Mutations in a minibinder against a Pedobacter C4-type zinc ribbon domain-containing protein

Target sequence: MLKEKTSDLEHKKQELDDIVSETKAQEEKIREKAKKTEATIEPRLLTAFKRIRKNARNGLGVVPIQRGACGGCFNKIPPQKQMDIKLGKKIIVCEYCGRIMIDPEMAGA

Starting binder sequence: NSNMSKKDKRFARRLYLRVEYLELEELLLEYFSQLDAAAKSEPKSKKSEKEKVAMMRMLMMKMMETERKMGEVMNMM

Backbone model:
């Protein structure tokens, strides 16, 4: 009885350890690929990408515009940028918080 | 199948979600590198540029979904 419960506990620990090792190896492979891709990117663009990524880690990195304002920080957006967001032809980043702003109609799809 | 505790299953799910998030970030980085951010060159096809922007938008929405799922796992802890 006691030895069976001890063996079960050790099996459960091994199962979790295998998952930790597997996911860690997958993360390392992805990060190595990312380093190669970063080396091909113009430094100013890479800085912009890292800023977008940082905002996503601190909360929602992609938000809809709401009543002419950023859905994340709620600062007003100039009308020209609002039109560019609705056209959807390029990535529009909020100049105040760095979140990517999308058309609310597409966010509801 | 798994004999792990409910707590350990949630931790494992969080680890897999982190891998998914990193994969999405790497794909977004690849598409970002392909975009002509300066808009200085004439694209060979406006359709191709539109498709790349649409793909980036889809990846960002998937990242937002993955972040929501990770938040749900954290709140259950």
């Amino acid at each position: 009885m006691l030895k069976e419960k001890t063996s079960d506990l050790e099996h459960k620990k091994q199962e979790l350890d295998d998952i930790v090792s597997e996911t860690k190896a997958q993360e390392e492979k992805i990060r190595e690929k990312a380093k190669k891709t970063e080396a091909t990117i113009e430094p100013r663009l890479l800085t912009a990408f890292k800023r977008i990524r940082k905002n996503a880690r601190n909360g929602l990195g992609v938000v809809p515009i709401q009543r002419g304002a950023c859905g994340g920080c709620f600062n007003k957006i100039p009308p020209q940028k609002q039109m560019d967001i609705k056209l959807g032809k390029k990535i529009i980043v909020c100049e105040y918080c760095g979140r990517i702003m999308i058309d609310p109609e597409m966010a509801g799809a | 199948n798994s004999n792990m505790s409910k707590k350990d299953k949630r931790f494992a799910r969080r680890l897999y979600l982190r891998v998914e998030y990193l994969e999405l970030e790497e794909l977004l980085l690849e598409y970002f590198s392909q975009l002509d951010a300066a808009a200085k060159s004439e694209p060979k096809s406006k359709k191709s540029e539109k498709e790349k922007v649409a793909m980036m938008r889809m990846l960002m929405m998937k990242m937002m979904e993955t972040e929501r799922k990770m938040g749900e796992v954290m709140n259950m802890m």

Every structure described here is predicted, and every effect comes from a computed assessment of the interface rather than from measurement.

1. All told, the S2P variant is predicted to bind the target more weakly than the starting design. S2, in the binder's N-terminal loop, hydrogen bonds to target E15. Proline has no hydroxyl or backbone NH to donate and makes no lasting contact, and binder M4 also loses touch with E15. Its rigid ring may restrict how the loop lies against the target helix. The starting design remains the incumbent.

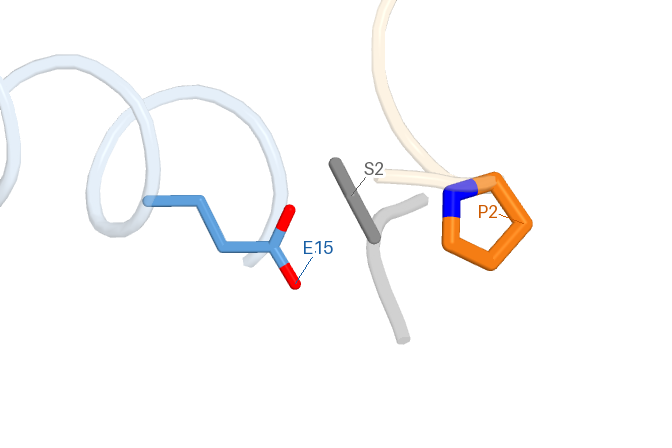
S2P beside target E15, with the old side chain gray, the new one orange and target residues blue. Each close-up shows one of several predicted models, with close polar atoms joined by dashes; the text follows the consensus of the predictions, so the two can differ.

2. Should S2Y be adopted, the target is expected to be held about equally tightly. Tyrosine only grazes target E15, and the pose shifts: binder V19, L22 and M63 gain contacts with target E27, R31 and V62 respectively, while binder E23 leaves target I30. The serine hydrogen bond thus seems dispensable, or at least replaceable, so its loss alone may not explain the proline result. The incumbent stays.

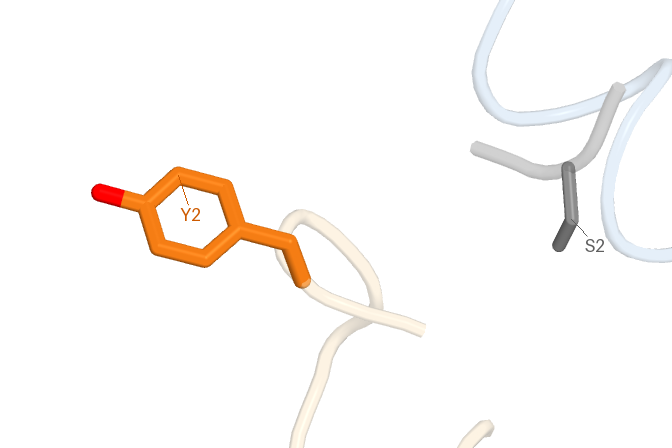
S2Y, with the old binder laid onto the new pose and no target residue close enough to be drawn.

3. E30L + V53F, compared with the incumbent, is predicted to reduce affinity for the target. In the binder's first helix, E30 gives up a salt bridge with target K33 for a leucine contact with T37. In the second helix, V53 touches target K89, whereas phenylalanine spreads across G88, K89 and K90. The lost charge pair or an awkward fit of the ring on this loop could be responsible, but the two cannot be separated. Neither mutation is kept.

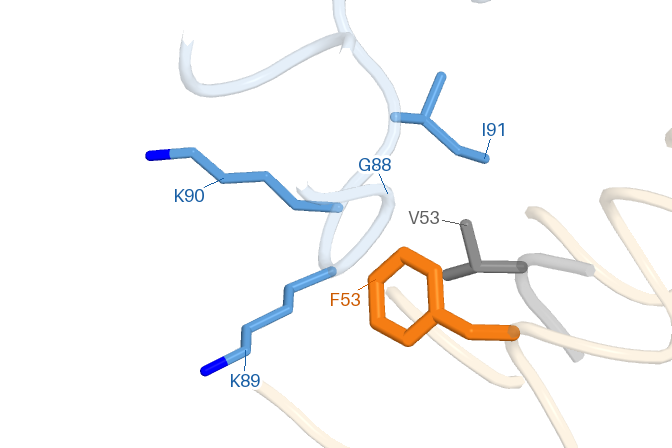
V53F with target G88, K89, K90 and I91.

4. The binder bearing N3R is modelled as sticking to the target about as well as the incumbent. Both side chains at this loop position rest against target K12. Arginine adds a salt bridge with target D8, while farther off binder F32 loses contact with target L45. A charge pair at an exposed edge competes with water, which may be why it brings no clear gain. N3 is retained.

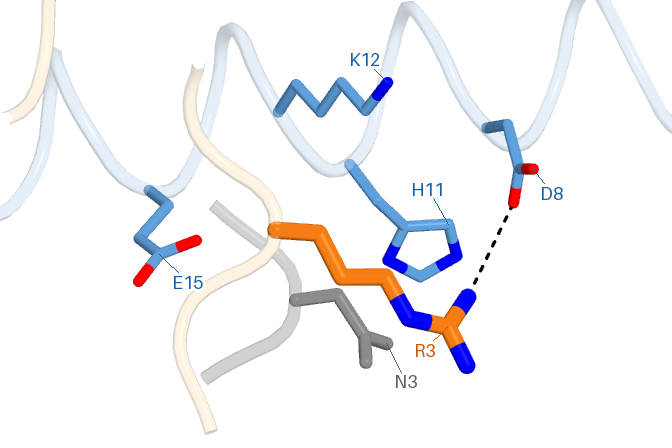
N3R with target D8, H11, K12 and E15.

5. Overall, the E67H variant is predicted to bind the target more strongly. E67, in the binder's second helix, only brushes target R57 and G61. Histidine lies against G61 and hydrogen bonds to the backbone of target V62. Binder Y21 also gains contact with target G59 and L60, and binder L24 with L60. A polar side chain that engages the exposed backbone plausibly helps seat this loop against the binder. E67H becomes the incumbent.

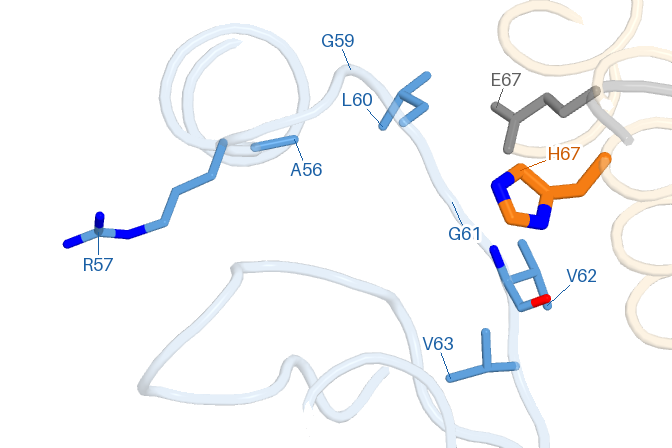
E67H with target A56, R57 and G59 through V63.

6. With L35G, the computed hold on the target is far weaker. L35, in the first helix, leans on target K90, and glycine keeps no stable contact. Binder Y21 also loses target G59, and binder L24 and L28 lose target L60. Glycine both removes nonpolar surface and tends to destabilize helices, so the damage probably extends beyond one side chain. L35 stays.

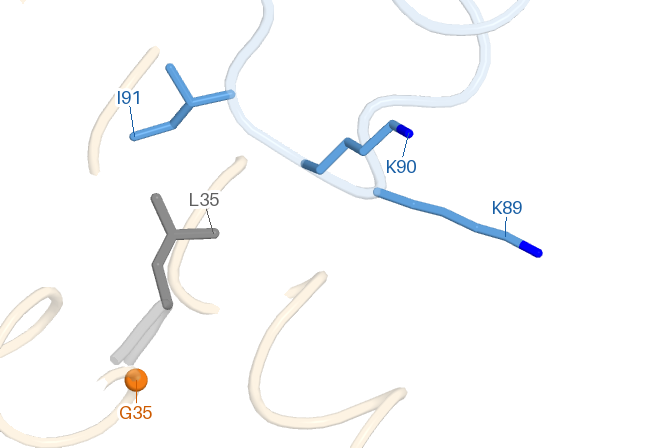
L35G with target K89, K90 and I91.

7. H67D, compared with the incumbent, is predicted to reduce affinity sharply. Aspartate touches target L60 but loses histidine's contact with G61 and its hydrogen bond to the V62 backbone. Binder Y21, L24 and L28 all come away from L60. Aspartate may be too short to reach that backbone, and it is a poor helix former. The incumbent keeps H67.

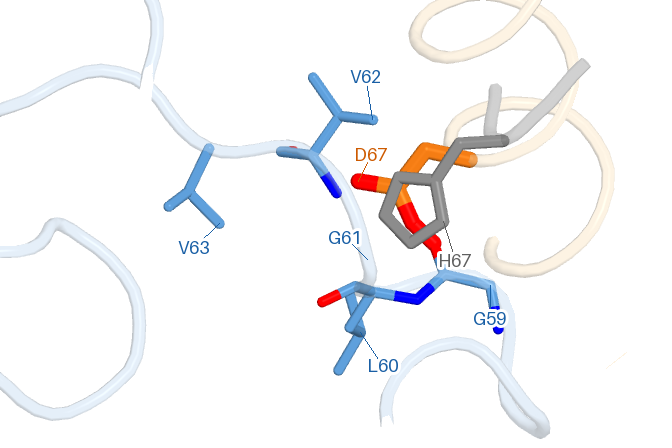
H67D with target G59 through V63.

8. The binder bearing F32L + D36E is expected to stick to the target better than the incumbent. In the first helix, F32 contacts target L45, A48, F49, I52 and I91, while the smaller leucine settles against I41, L45 and F49. E36 preserves aspartate's contact with target L45 and hydrogen bond to the backbone of target E42, and adds contacts with I41 and E42, though it too sits near E42's like charge. Binder L35 now reaches target I91, and binder Y21 trades target G59 and L60 for a hydrogen bond to R53. The helix may fit this hydrophobic patch better, but this comparison cannot assign credit to either mutation. Both enter the incumbent.

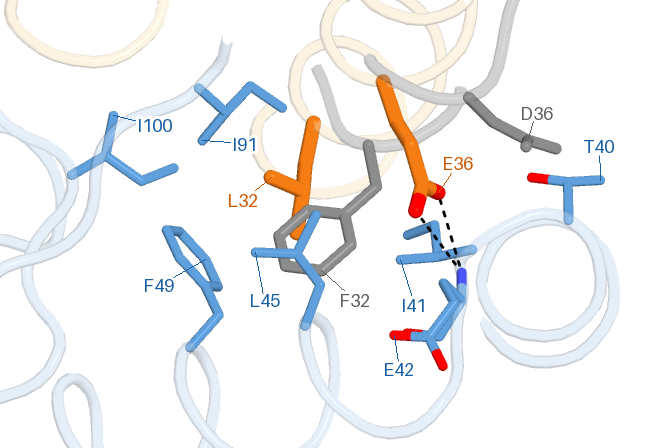
F32L + D36E, with the old binder laid onto the new pose, among target T40, I41, E42, L45, F49, I91 and I100.

9. On balance, the M63I variant binds the target no differently in the prediction. Methionine and isoleucine at this second-helix position both meet target F49 and V62. The site appears to accept either a flexible or a branched hydrophobic side chain. M63 is retained.

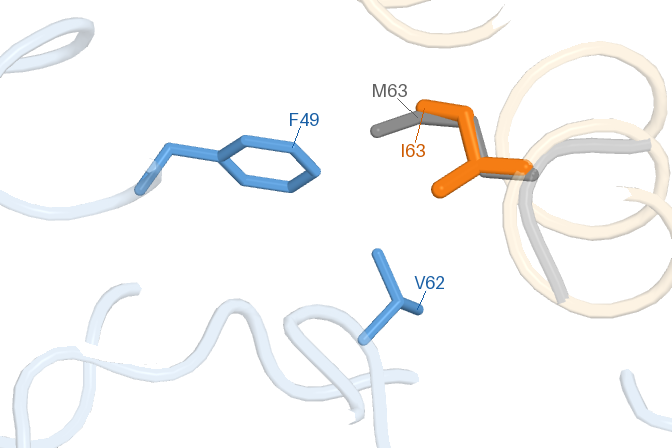
M63I with target F49 and V62.

10. Should L29I be adopted, the target is predicted to be held about as tightly. L29, in the first helix, touches target A34 and E38; isoleucine touches T37 and E38, and binder E26 loses its hydrogen bond to T37. The similar side chain seems to slide along the target helix at little net cost. The incumbent is unchanged.

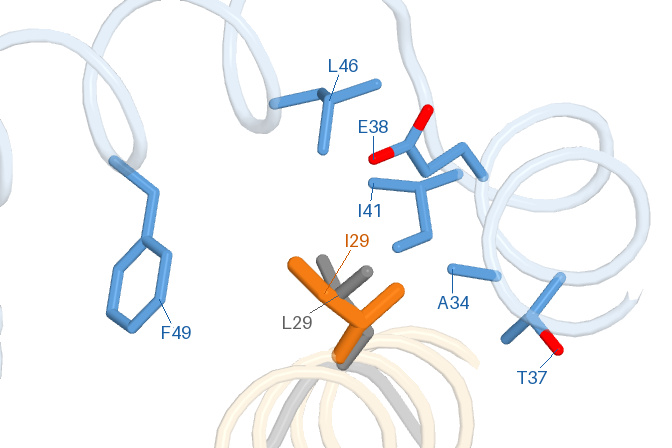
L29I with target A34, T37, E38, I41, L46 and F49.

11. E25L, relative to the incumbent, is predicted to reduce affinity greatly. E25, in the first helix, forms a salt bridge with target R53. Leucine still touches the arginine but cannot balance its charge. Binder H67 loses its hydrogen bond to R53, binder M70 loses contact with it, and binder M63 leaves target F49. The likely lesson is that R53 needs an acidic partner within the interface. E25 stays.

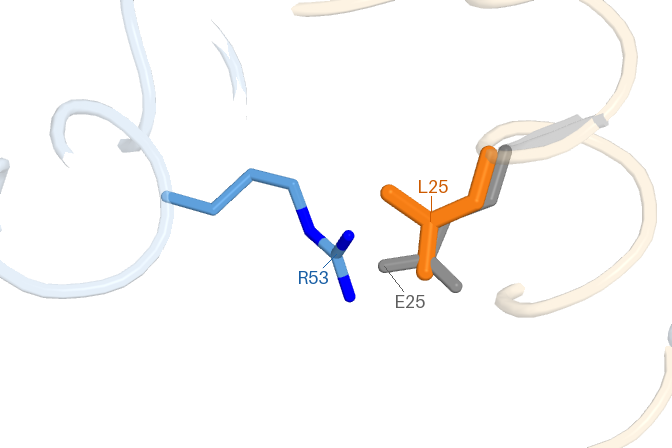
E25L with target R53.

12. The binder bearing E36L + R57S is modelled as sticking far worse than the incumbent. L36 contacts target I41, L45 and I91 but cannot make glutamate's hydrogen bond to the backbone of target E42. In the second helix, R57 lies against target M106, whereas serine touches A107 and hydrogen bonds to the backbone of both. Binder L32 loses target L45, and binder H67 its bond to target R53. Losing the polar anchor at 36 is a plausible cause, but shortening residue 57 could matter as much. Both mutations are dropped.

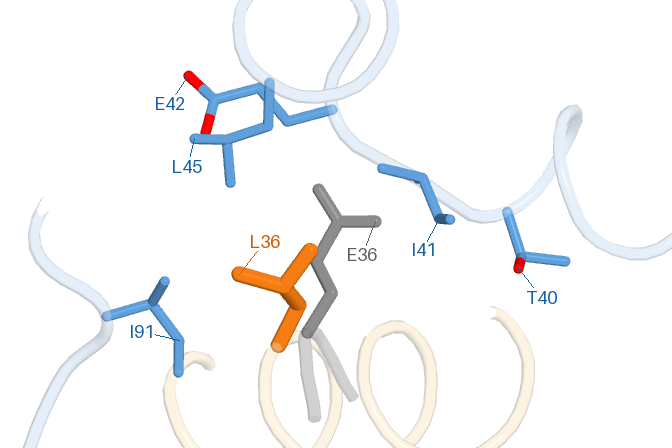
E36L with target T40, I41, E42, L45 and I91.

13. All told, the L29Y variant is predicted to bind about as strongly as the incumbent. Tyrosine leaves leucine's partners, target A34 and E38, and reaches I41, L46, F49 and K50. There is apparently room for a ring, though the broader contact brings no computed gain. As with isoleucine, the position looks tolerant, and L29 is kept.

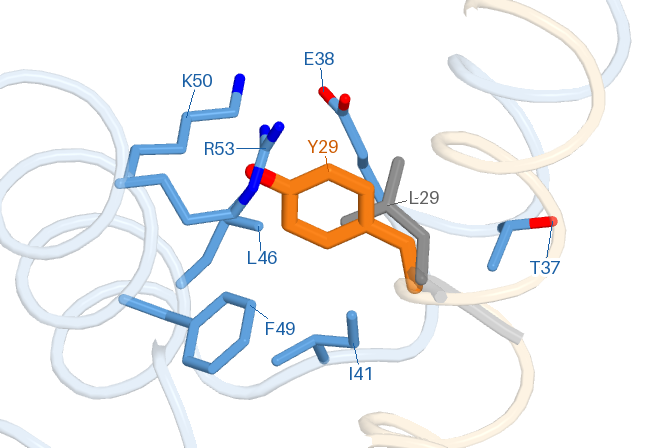
L29Y with target T37, E38, I41, L46, F49, K50 and R53.

14. With R18K + E23R, the target is expected to be held about equally tightly. Both sites are in the first helix. Lysine keeps R18's contact with target E27 but not the salt bridge, and remains near the like charge of target R31. Residue 23 touches target I30 as either glutamate or arginine, presumably through its methylene groups. Neither charge interaction looks decisive, although opposing effects could cancel. The incumbent stays.

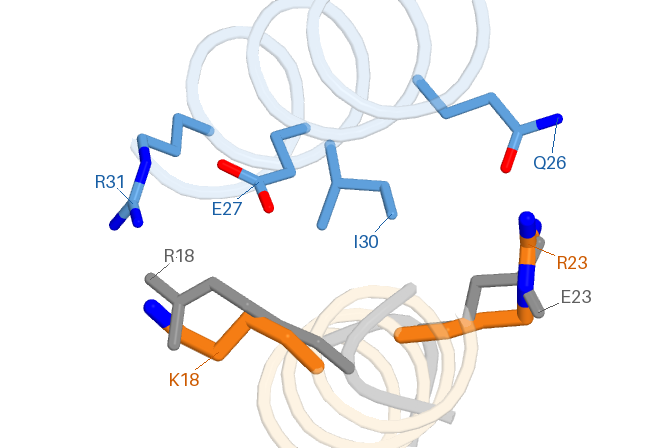
R18K + E23R with target Q26, E27, I30 and R31.

15. H67E, compared with the incumbent, is predicted to enhance affinity. In this background, histidine hydrogen bonds to target R53 and the backbone of N58, G59 and L60. Glutamate bonds to the backbone of G61 and V62 and forms a salt bridge with R53, as binder E25 loses its own. Binder L28 also meets R53, and binder R57 bonds to the backbone of target K86. This restores the starting residue, which made little contact before positions 32 and 36 changed. Each preferred residue at 67 reaches the V62 backbone, suggesting that reach in the current pose matters more than charge alone. H67E is carried forward.

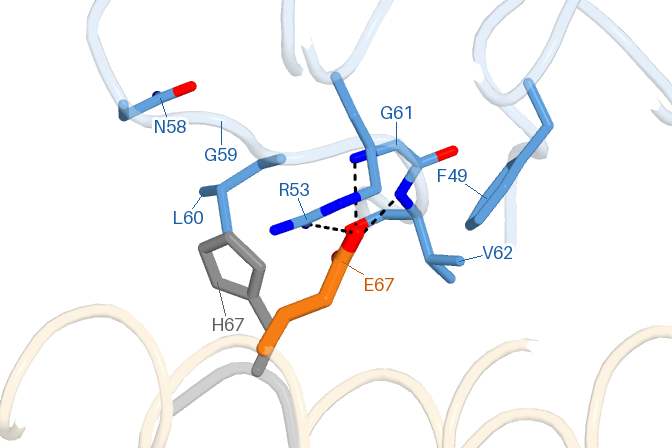
H67E with target F49, R53 and N58 through V62.

16. The binder bearing E42I + V53I sticks, by prediction, about as well as the incumbent. Binder residue 42, in the loop between the helices, makes no lasting target contact in either form. At binder position 53, isoleucine touches target K89 where valine touches G88. So small a shift along this loop seems to matter little. Neither mutation is adopted.

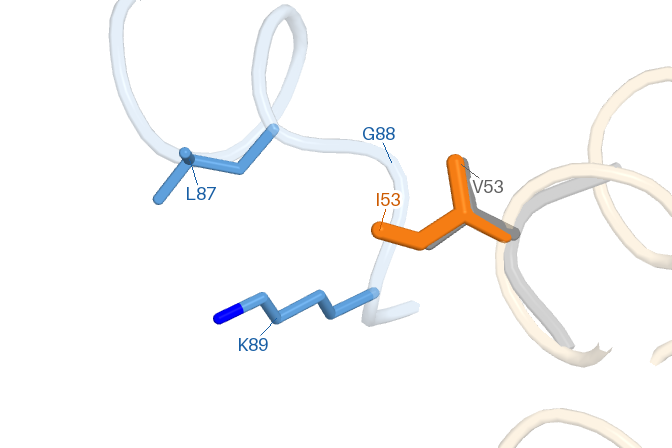
V53I with target L87, G88 and K89.

17. Overall, the E23M + M70Q variant is predicted to bind much more weakly. Methionine at 23 only skims target I30, which glutamate contacts. M70, in the second helix, lies against target R53, and glutamine loses that contact. Binder L28, L32 and L35 also lose target R53, I41 and I91 respectively, although binder E25 regains its salt bridge with R53. Position 23 tolerated arginine alongside R18K, which casts some suspicion on M70Q, but neither mutation is isolated. Both are dropped.

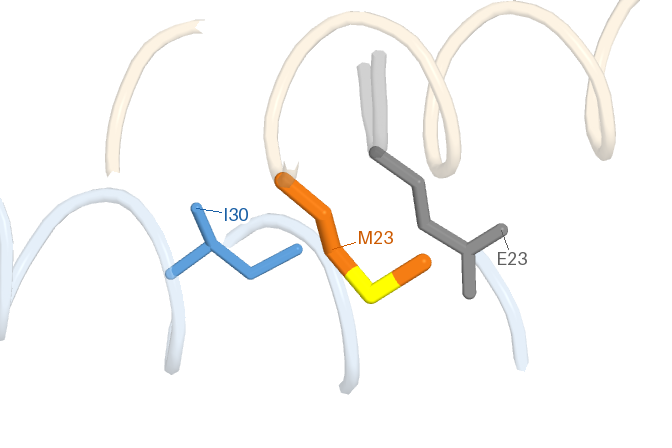
E23M with target I30.

18. Should E36D be adopted, the target is expected to be held about as tightly. Aspartate gives up glutamate's side-chain contacts with target I41 and E42 but keeps the L45 contact and the hydrogen bond to the E42 backbone. The extra length therefore seems unimportant. This variant differs from the start only by F32L, which points to that mutation as the main source of the overall predicted gain. The incumbent keeps E36.

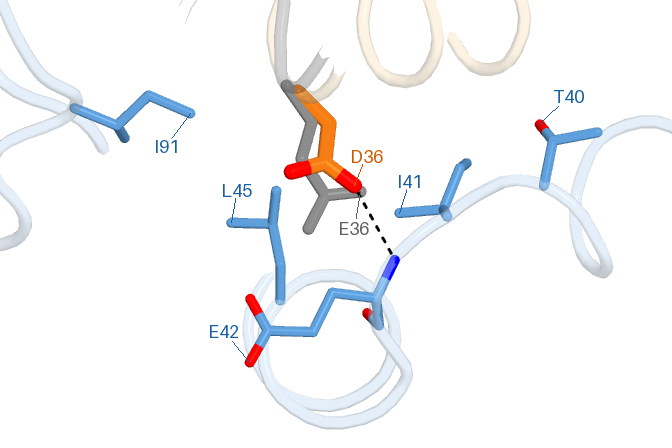
E36D with target T40, I41, E42, L45 and I91.

The best design is variant 15. Because position 67 has returned to glutamate, it differs from the start only by F32L + D36E, yet it is predicted to bind far more strongly, with a confidently modelled interface.

Final binder sequence: NSNMSKKDKRFARRLYLRVEYLELEELLLEYLSQLEAAAKSEPKSKKSEKEKVAMMRMLMMKMMETERKMGEVMNMM

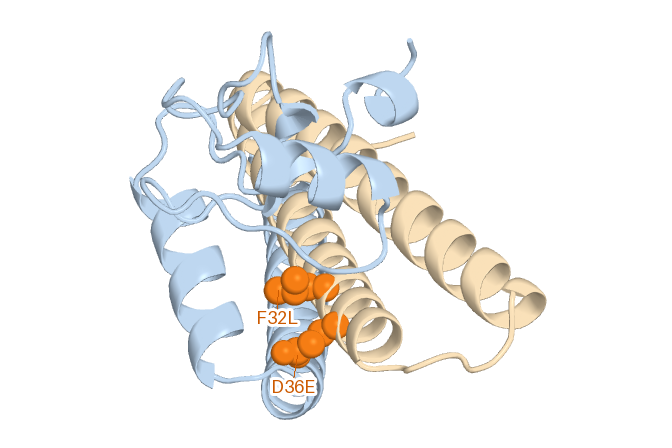
The final complex, with the target pale blue, the binder pale orange and side chains that differ from the start as orange spheres.

The predictions favor a binder that covers target I41, L45, F49 and I91 with aliphatic side chains: leucine rather than phenylalanine at binder position 32, and leucine at 35. At 36, either acidic residue supplies the hydrogen bond to the backbone of target E42. They also favor an acidic partner for target R53, with binder L28 and M70 alongside it. With L32 and E36 in place, glutamate at 67 serves best, pairing with R53 while reaching the backbone of target G61 and V62. Binder M63 or I63 covers target F49 and V62. The contacts of binder M60, M61 and M64 around target I102, M106 and A107, and of M4, L15, Y16 and V19 along the target's long helix, are modelled but untested by mutation.

Binder positions 3 and 29 look permissive. The predictions argue against proline at 2, glycine at 35, leucine at 25 and aspartate at 67, the last three tested only before E67 was restored. They also disfavor the pairs E30L + V53F, E36L + R57S and E23M + M70Q, whose individual effects remain unresolved.